Biochemist: The target is a periplasmic heavy metal sensor from a Bacteroidales bacterium, perhaps one domain of it. Target sequence: MRRSLLLIGFILGFLPLSWGYSYYSMQQKLSPEEFKQQQQEFMTKEASLTKKEASEFFPLFFELQDKKASLNRKTRLLFKRGEDVALSEKEYKTLLDELQDIRMQQAEVEKEYYKKFAKILSYEKIYRIQQAETKFHRQLLRGMHKHRRGRGRN
The starting binder is a 65-residue minibinder. Starting sequence: MSKGFAERALEFLEDAAENGIEDDDGYWLAFQLLKALEDAGFDLDEDEDLREMYEDAQRVLDDAA

This is the structural model for those sequences.
């Protein structure tokens, strides 16, 4: 939830402590800003980015991720269409041609952003940032697994 | 990665699965967390609630773009 209220001064006012206390507990919830900060700090450290490099790189990084996600969803929708409906040979051809077009678009988008990254980062840092993203995801999964609520922590 | 970040991310996903997602920030977080888990090797198809959450988040974010 993005709270539209500025409650810092509100918390210090005469309002009931139970309201302020509940609000403090809710503010411990993960926010998009915190997620971005954690990912950026991790990847900056792993790839040895300067502050200037990070400030210029990460906006482009998130743009690329959004474009890749959109193309990945289109791919999944095409596979769902192939599974949900018996298709003619012509319809299968169209579906397969579209999948190949999406694969080409994915490569083109990645190449476009690679060129943009090269204006900001050394090629070694571009290589390392790719490894850093993978490491961030793996560490997140391991951390969640470690803290998973299961039956038997006893 | 700071202490407790992964725990808070897991708590977010558990709350979202139980109570639904209320706003665009929540859909963005769900998308990012589930994408990260899948990229790290978690099979979202093993959890119907997480797979559905991921599809819903993608749809909502694509519609907003």
């Amino acid at each position: 939830m993005r709270r539209s209220l500025l409650l810092i001064g509100f918390i210090l006012g005469f309002l009931p402590l139970s309201w302020g206390y509940s609000y403090y507990s809710m503010q411990q919830k993960l926010s998009p800003e915190e997620f971005k900060q954690q990912q950026q700090e991790f990847m900056t450290k792993e790839a040895s980015l300067t502050k200037k490099e990070a400030s210029e790189f990460f906006p482009l990084f998130f743009e690329l991720q959004d474009k890749k996600a959109s193309l990945n969803r289109k791919t999944r929708l095409l596979f769902k269409r192939g599974e949900d409906v018996a298709l003619s040979e012509k319809e299968y051809k169209t579906l397969l041609d579209e999948l190949q077009d999406i694969r080409m678009q994915q490569a083109e988008v990645e190449k476009e952003y690679y060129k943009k990254f090269a204006k900001i980062l050394s090629y070694e840092k571009i290589y390392r940032i790719q490894q850093a993203e993978t490491k961030f995801h793996r560490q997140l999964l391991r951390g969640m697994h470690k803290h998973r609520r299961g039956r038997g922590r006893n | 990665m700071s202490k407790g970040f992964a725990e808070r991310a897991l708590e977010f996903l558990e709350d979202a699965a139980e109570n639904g997602i209320e706003d665009d920030d929540g859909y963005w977080l769900a998308f990012q967390l589930l994408k990260a888990l899948e990229d790290a090797g978690f099979d979202l198809d093993e959890d119907e609630d997480l797979r559905e959450m991921y599809e819903d988040a993608q749809r909502v974010l694509d519609d907003a773009a």
How does it sit?

Structural biologist: It lays three helices against the target. On helix 1, the binder's Phe5 packs on the target's Leu30, Phe35, Gln38, Phe136 and Leu140, while its Leu10 and Leu13 reach the target's Met144. On helix 2, Trp28 and Leu29 cover the target's Pro32 and Phe35. On helix 3, Asp62 forms a salt bridge with the target's Arg73. So the site is a greasy strip bordered by many basic residues. Every structure here is a model, and every verdict on binding is a prediction drawn from how that modelled interface scores; nothing has been measured.

Biochemist: Start with helix 3, where the binder's Arg59 lies against the target's Arg73, two like charges. Is R59E enhancing, neutral or detrimental for affinity?

Structural biologist: Neutral, by prediction, so the working design stays as it is. Arg59 only packs on the target's Arg73; Glu59 packs there too and adds a salt bridge. The opposite charge suits that arginine, but one more salt bridge probably adds little here.

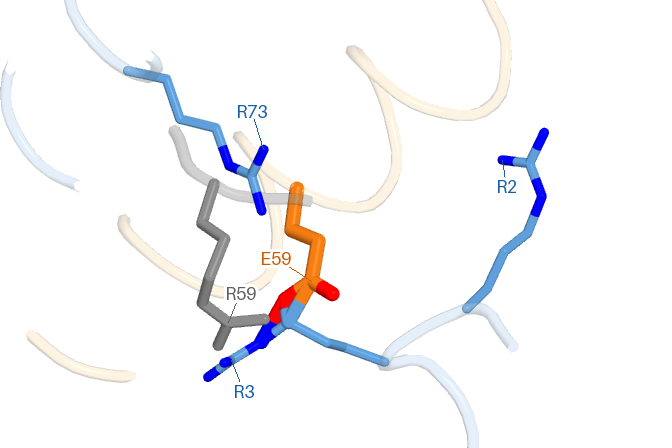
R59E beside the target's Arg2, Arg3 and Arg73, with the old side chain gray, the new one orange and the target's residues blue. In every panel, a dashed line is a polar contact in that particular model; only those that persist from model to model count as bonds in the text.

Biochemist: The next candidate is L29E/L33R/R59I. Leu29 and Leu33 are helix 2 residues that pack on the target's Phe35, and Leu29 also covers its Leu30, Ser31 and Pro32. Would it bind any differently from the working design?

Structural biologist: Yes, far more weakly, as predicted, and it is dropped. The model gives no reliable placement, so there are no new contacts to read. Putting charges where two leucines met a greasy surface is a likely reason, but the three changes came together and none can be blamed alone.

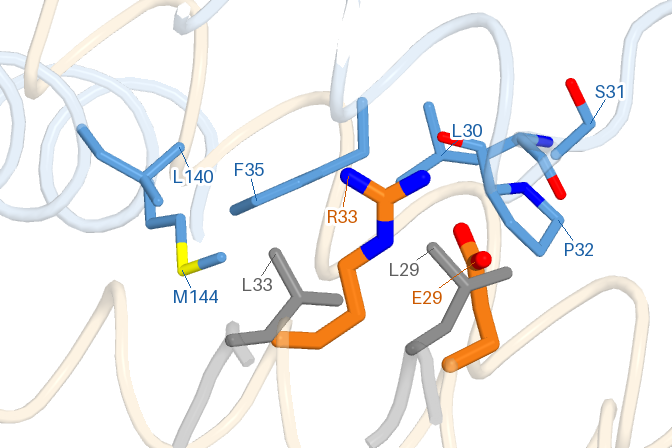
L29E/L33R laid onto the earlier design's pose, near the target's Leu30, Ser31, Pro32, Phe35, Leu140 and Met144.

Biochemist: Now E11D/D39N/V60A. Glu11 and Val60 have no steady contact with the target, and Asp39, on helix 2, packs on its His137. Does this make a better or a worse binder?

Structural biologist: Neither; it is predicted to stay comparable, and the working design is kept. Asp11 gains a salt bridge with the target's Arg151, Asn39 still packs on His137, and Ala60 touches nothing, as before. The new salt bridge is probably worth little by itself.

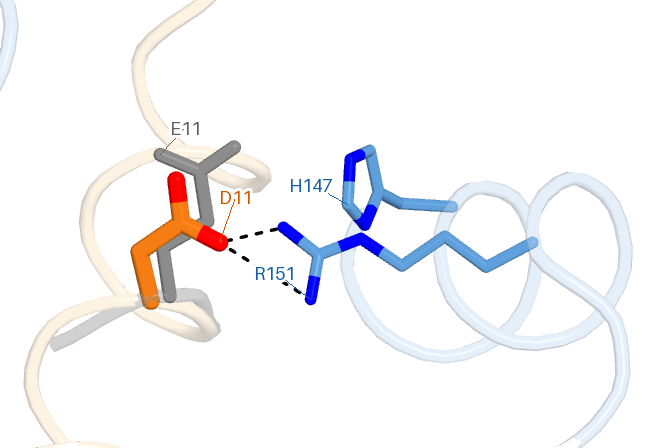
E11D near the target's His147 and Arg151.

Biochemist: Back to Asp62 on helix 3, which holds the target's Arg73 by a salt bridge. What does the longer acid, D62E, do to binding?

Structural biologist: It leaves predicted binding unchanged, and the working design stands. Glu62 keeps the salt bridge with Arg73, and also packs on and hydrogen-bonds to the target's Ser70. The charge that matches the arginine is the same, which may be why so little moves.

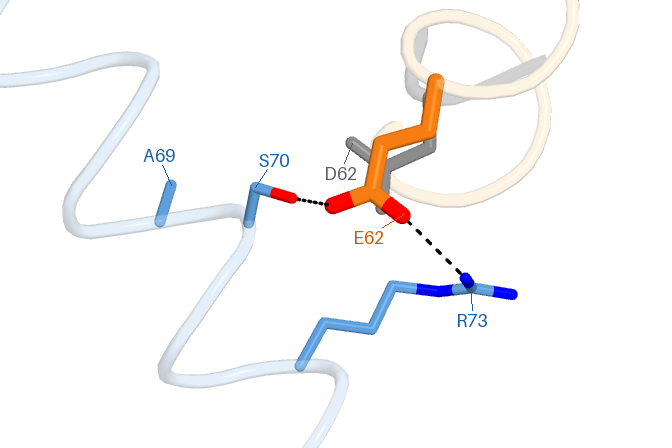
D62E near the target's Ala69, Ser70 and Arg73.

Biochemist: And D62Q, which removes that charge? Enhancing, neutral or detrimental?

Structural biologist: Neutral again, in the computed ranking, with nothing carried forward. Gln62 trades the salt bridge for a hydrogen bond to the target's Arg73 and packs on Ser70. A polar side chain can apparently stand in for the acid.

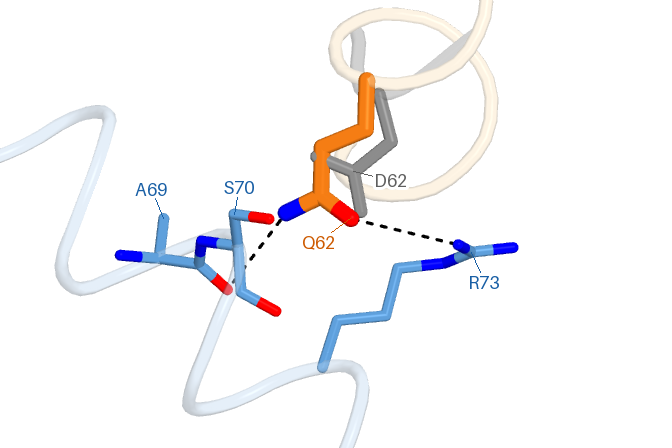
D62Q near the target's Ala69, Ser70 and Arg73.

Biochemist: Next, A6I/D23I/D25Q. Ala6, on helix 1, packs on the target's Gly143; Asp23, in a loop, has no steady contact; Asp25, at the start of helix 2, packs on Pro32. Would the binder hold the target differently?

Structural biologist: Yes, much more weakly, according to the prediction, so the working design remains. Again there is no dependable pose. Isoleucine may be too bulky where Ala6 meets a glycine, but that is a guess, since the three changes aren't separated.

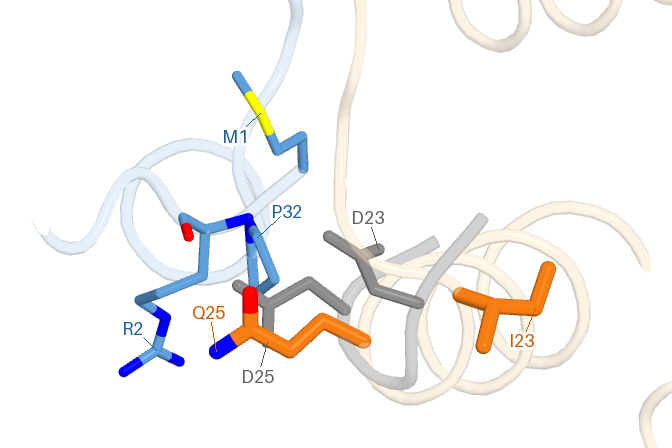
D23I/D25Q laid onto the earlier design's pose, near the target's Met1, Arg2 and Pro32.

Biochemist: Arg8, on helix 1, forms a salt bridge with the target's Glu34, and its side chain hydrogen-bonds to the backbone of Gln28 and Lys29. Is R8Q a better or a worse binder?

Structural biologist: Neither; it is expected to be comparable, and the working design doesn't change. Gln8 keeps only a hydrogen bond to Glu34, and the binder's Leu10 loses its contact with the target's Met144. One remaining polar contact seems to be enough here.

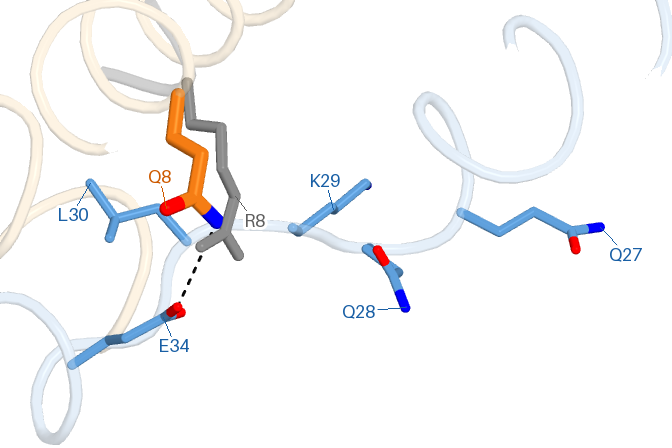
R8Q near the target's Gln27, Gln28, Lys29, Leu30 and Glu34.

Biochemist: Then D39S, at the helix 2 position that packs on the target's His137. What does it do to binding?

Structural biologist: It leaves predicted binding as it was, so it isn't adopted. Ser39 still packs on His137 and adds a hydrogen bond to it. As with asparagine here, losing the acid's charge costs nothing visible.

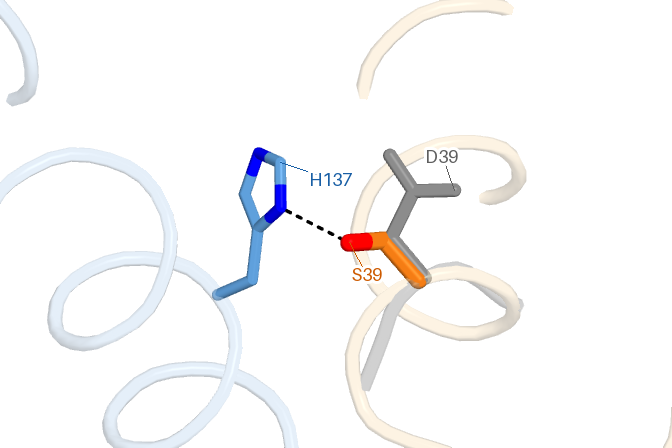
D39S beside the target's His137.

Biochemist: Ala9, on helix 1, only grazes the target's Leu30, Leu140 and Met144. How would you class A9W: enhancing, neutral or detrimental?

Structural biologist: Enhancing, by prediction, and it becomes the working design. Trp9 packs firmly on Leu30, Phe35, Leu140 and Met144, a greasy patch that plausibly favors a large aromatic. The pose shifts as well. The binder's Asp24 gains a salt bridge with the target's Arg73, and Tyr27 hydrogen-bonds to Asn72 and to the backbone of Arg73. In exchange, Leu13 and Leu37 let go of Met144, and Leu33 of Phe35.

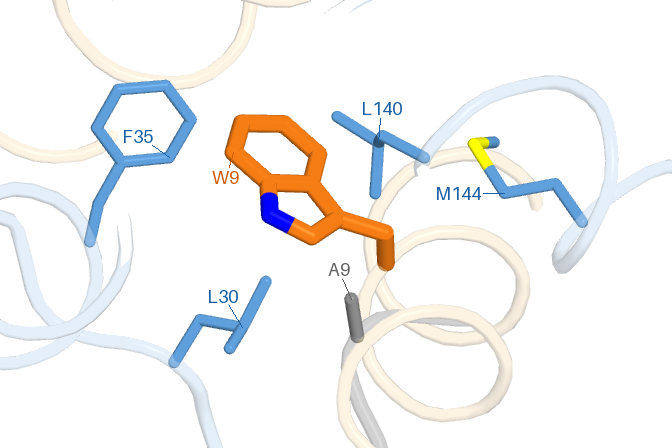
A9W among the target's Leu30, Phe35, Leu140 and Met144.

Biochemist: In that pose, the binder's Asp62 pairs with the target's Arg76 instead, and its backbone hydrogen-bonds to Lys80. Does D62N bind any differently?

Structural biologist: No, essentially the same in the prediction, and the Trp9 design stays in place. Asn62 swaps the salt bridge for a hydrogen bond to Arg76, and the backbone bond to Lys80 survives. This fits the earlier changes at 62: polar contact seems to suffice.

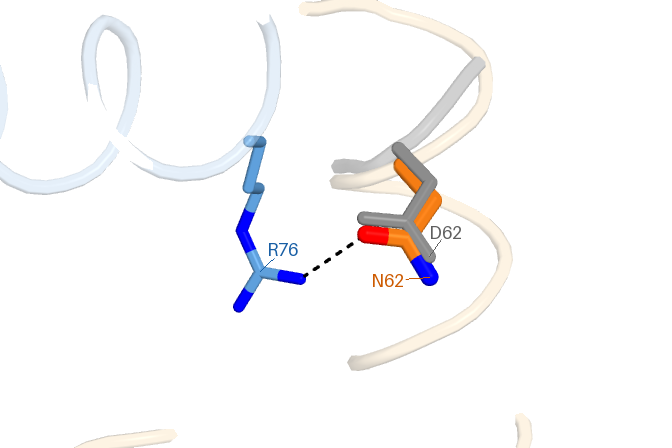
D62N beside the target's Arg76.

Biochemist: Ala36, in the middle of helix 2, packs on the target's His137 and Leu141. Does A36I give a better binder or a worse one?

Structural biologist: A worse one, as modelled, so it is set aside. Ile36 actually touches more, adding Phe35 and Leu140. Elsewhere, though, the binder's Ser2 loses both hydrogen bonds to the target's Gln38, and Leu10 leaves Met144. Those losses may outweigh the extra packing.

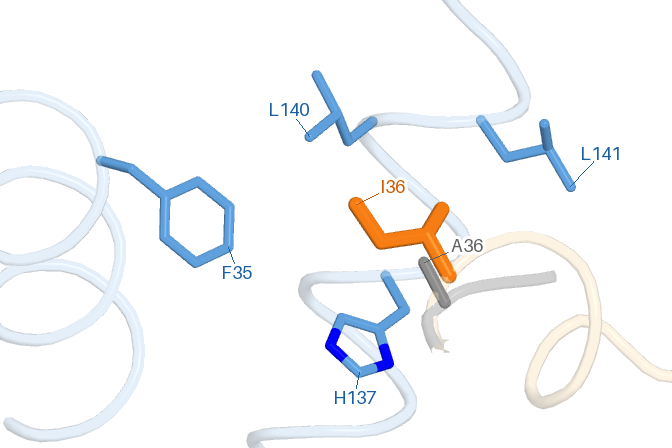
A36I among the target's Phe35, His137, Leu140 and Leu141.

Biochemist: The next candidate is K3E/W9Y/L50Y. Lys3, on helix 1, has no steady contact, Trp9 fills the greasy patch, and Leu50, on helix 3, packs on the target's His145. What happens to binding?

Structural biologist: Predicted binding improves, and this is the new working design. Glu3 forms a salt bridge with the target's Lys146, and its backbone hydrogen-bonds to His147. Tyr9 keeps all four of Trp9's contacts. Tyr50 packs on Leu141 and His145, and its side chain hydrogen-bonds to the backbone of Leu141. An acid facing a lysine is a sensible match, but the three changes share the credit.

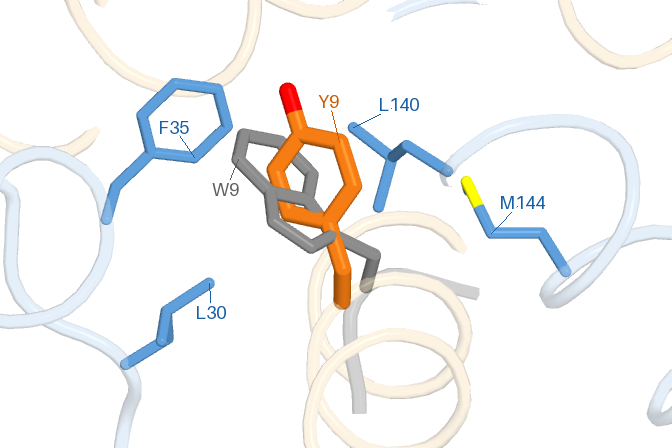
W9Y among the target's Leu30, Phe35, Leu140 and Met144.

Biochemist: Asp25 on its own now: it packs on the target's Pro32. Is D25E enhancing, neutral or detrimental?

Structural biologist: Neutral, in the computed ranking; the working design is unchanged. Glu25 packs on the same proline with the same charge, so a similar result is unsurprising. The binder's Met53 also picks up the target's Arg148.

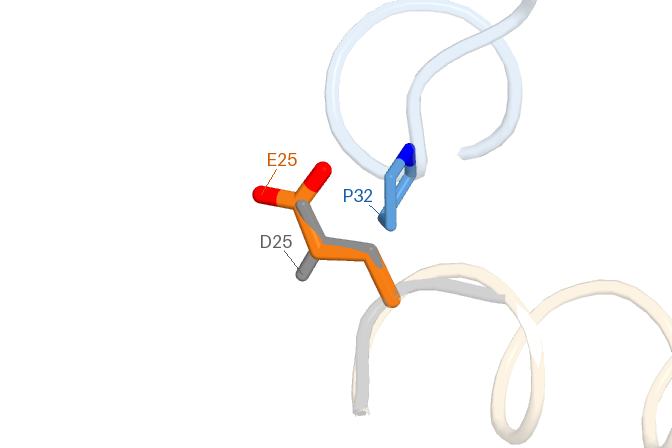
D25E beside the target's Pro32.

Biochemist: Now F5G/E11D/A64Q. Phe5 packs on the target's Leu30, Glu34, Phe35, Gln38 and Leu140, Glu11 grazes Arg151, and the backbone of Ala64 hydrogen-bonds to Arg73. Would this bind differently?

Structural biologist: Yes, far more weakly, the prediction says, and it goes no further. Gly5 has no side chain and loses every steady contact, Gln64 loses the bond to Arg73, and the pose shifts. Asp11 gains a hydrogen bond to His147. Losing the aromatic is a likely cause, though the change at 64 can't be excluded.

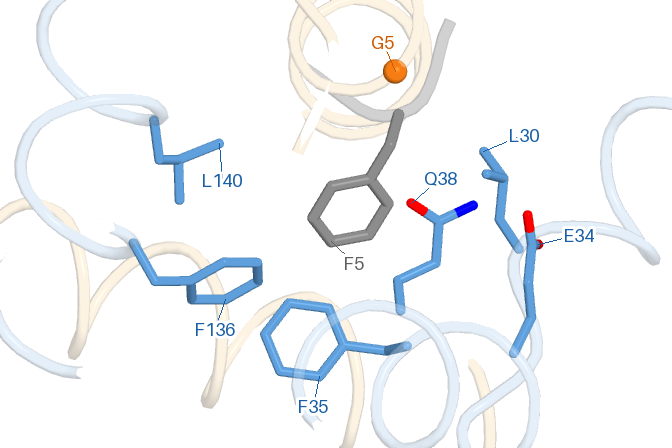
F5G near the target's Leu30, Glu34, Phe35, Gln38, Phe136 and Leu140.

Biochemist: Position 36 again, this time with a flexible side chain: is A36M a better or a worse binder?

Structural biologist: Neither; it is predicted to be on a par, and Ala36 is retained. Met36 reaches the same four residues that Ile36 did: Phe35, His137, Leu140 and Leu141. Those contacts therefore don't explain why the two candidates rank differently, and the rest of the binder had also changed in between.

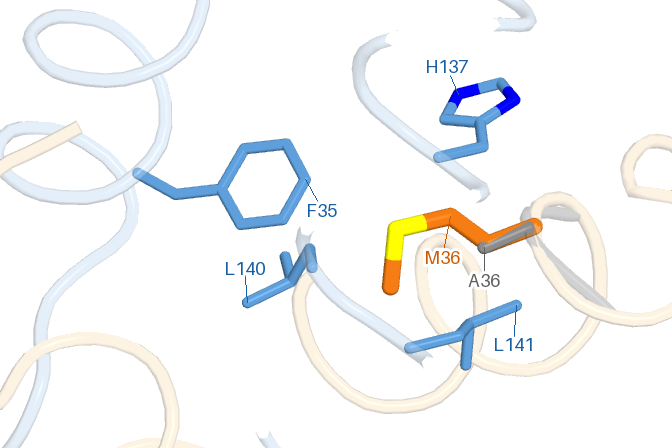
A36M among the target's Phe35, His137, Leu140 and Leu141.

Biochemist: Leu13, on helix 1, now only brushes the target's Met144. What does L13Y do?

Structural biologist: It leaves expected binding unchanged, so Leu13 stays. Tyr13 does pack on Met144, but the binder's Asp49 gives up its salt bridge with the target's Arg148 for a hydrogen bond to His145. The gain and the loss may roughly cancel.

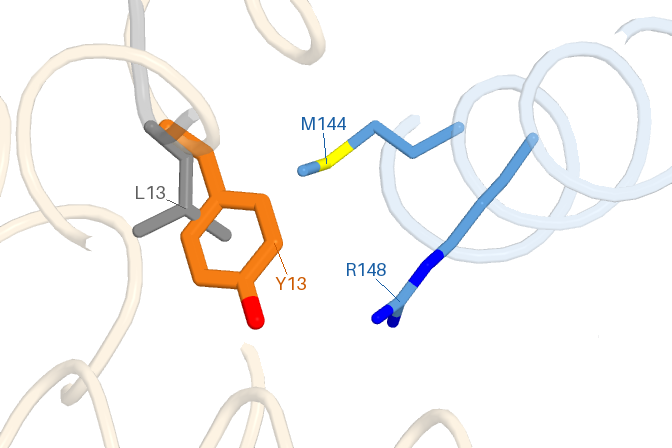
L13Y near the target's Met144 and Arg148.

Biochemist: And D62N once more, in the current working design, where Asp62 still pairs with the target's Arg76?

Structural biologist: Neutral, by prediction, and not carried forward. Asn62 again replaces the salt bridge with a hydrogen bond to Arg76 and keeps the backbone bond to Lys80, the same trade as before.

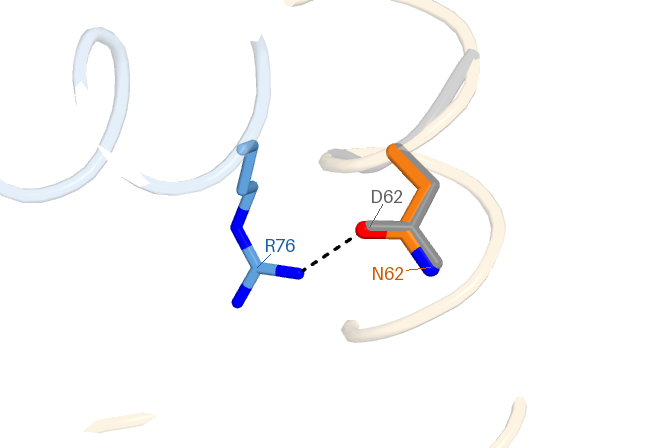
D62N beside the target's Arg76 in the later working design.

Biochemist: So which design ends up best?

Structural biologist: The K3E/W9Y/L50Y candidate, which differs from the start at positions 3, 9 and 50 and is predicted to bind far better than it. Final sequence: MSEGFAERYLEFLEDAAENGIEDDDGYWLAFQLLKALEDAGFDLDEDEDYREMYEDAQRVLDDAA

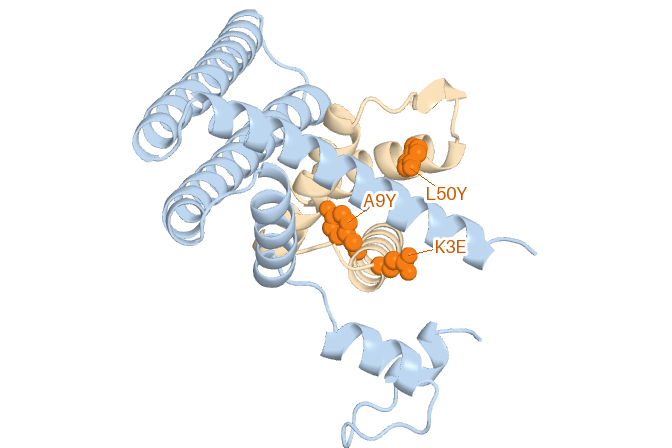
The whole final complex, with the target pale blue, the binder pale orange and the side chains that differ from the start as orange spheres.

Biochemist: What does this target want from a binder, then?

Structural biologist: The predictions favor a large aromatic at position 9, against the target's Leu30, Phe35, Leu140 and Met144. Tryptophan there helped by itself; tyrosine kept the contacts in a candidate that improved further, but with two other changes. They also favor keeping Phe5 on that same greasy strip, and Leu29 and Leu33 on helix 2, though these were only tested in combinations. An acid at 3, facing Lys146, and a tyrosine at 50, beside Leu141 and His145, look useful, with the credit shared.

Around the rim, the target's arginines and lysines suit acidic or polar side chains, but single swaps matter little. Position 62 accepts aspartate, glutamate, glutamine or asparagine, and 39 tolerates serine. What the predictions advise against is putting charges into the greasy contacts, stripping the aromatic from position 5, or assuming that more contact is always better: isoleucine at 36 touched more and ranked worse, while methionine made no real difference.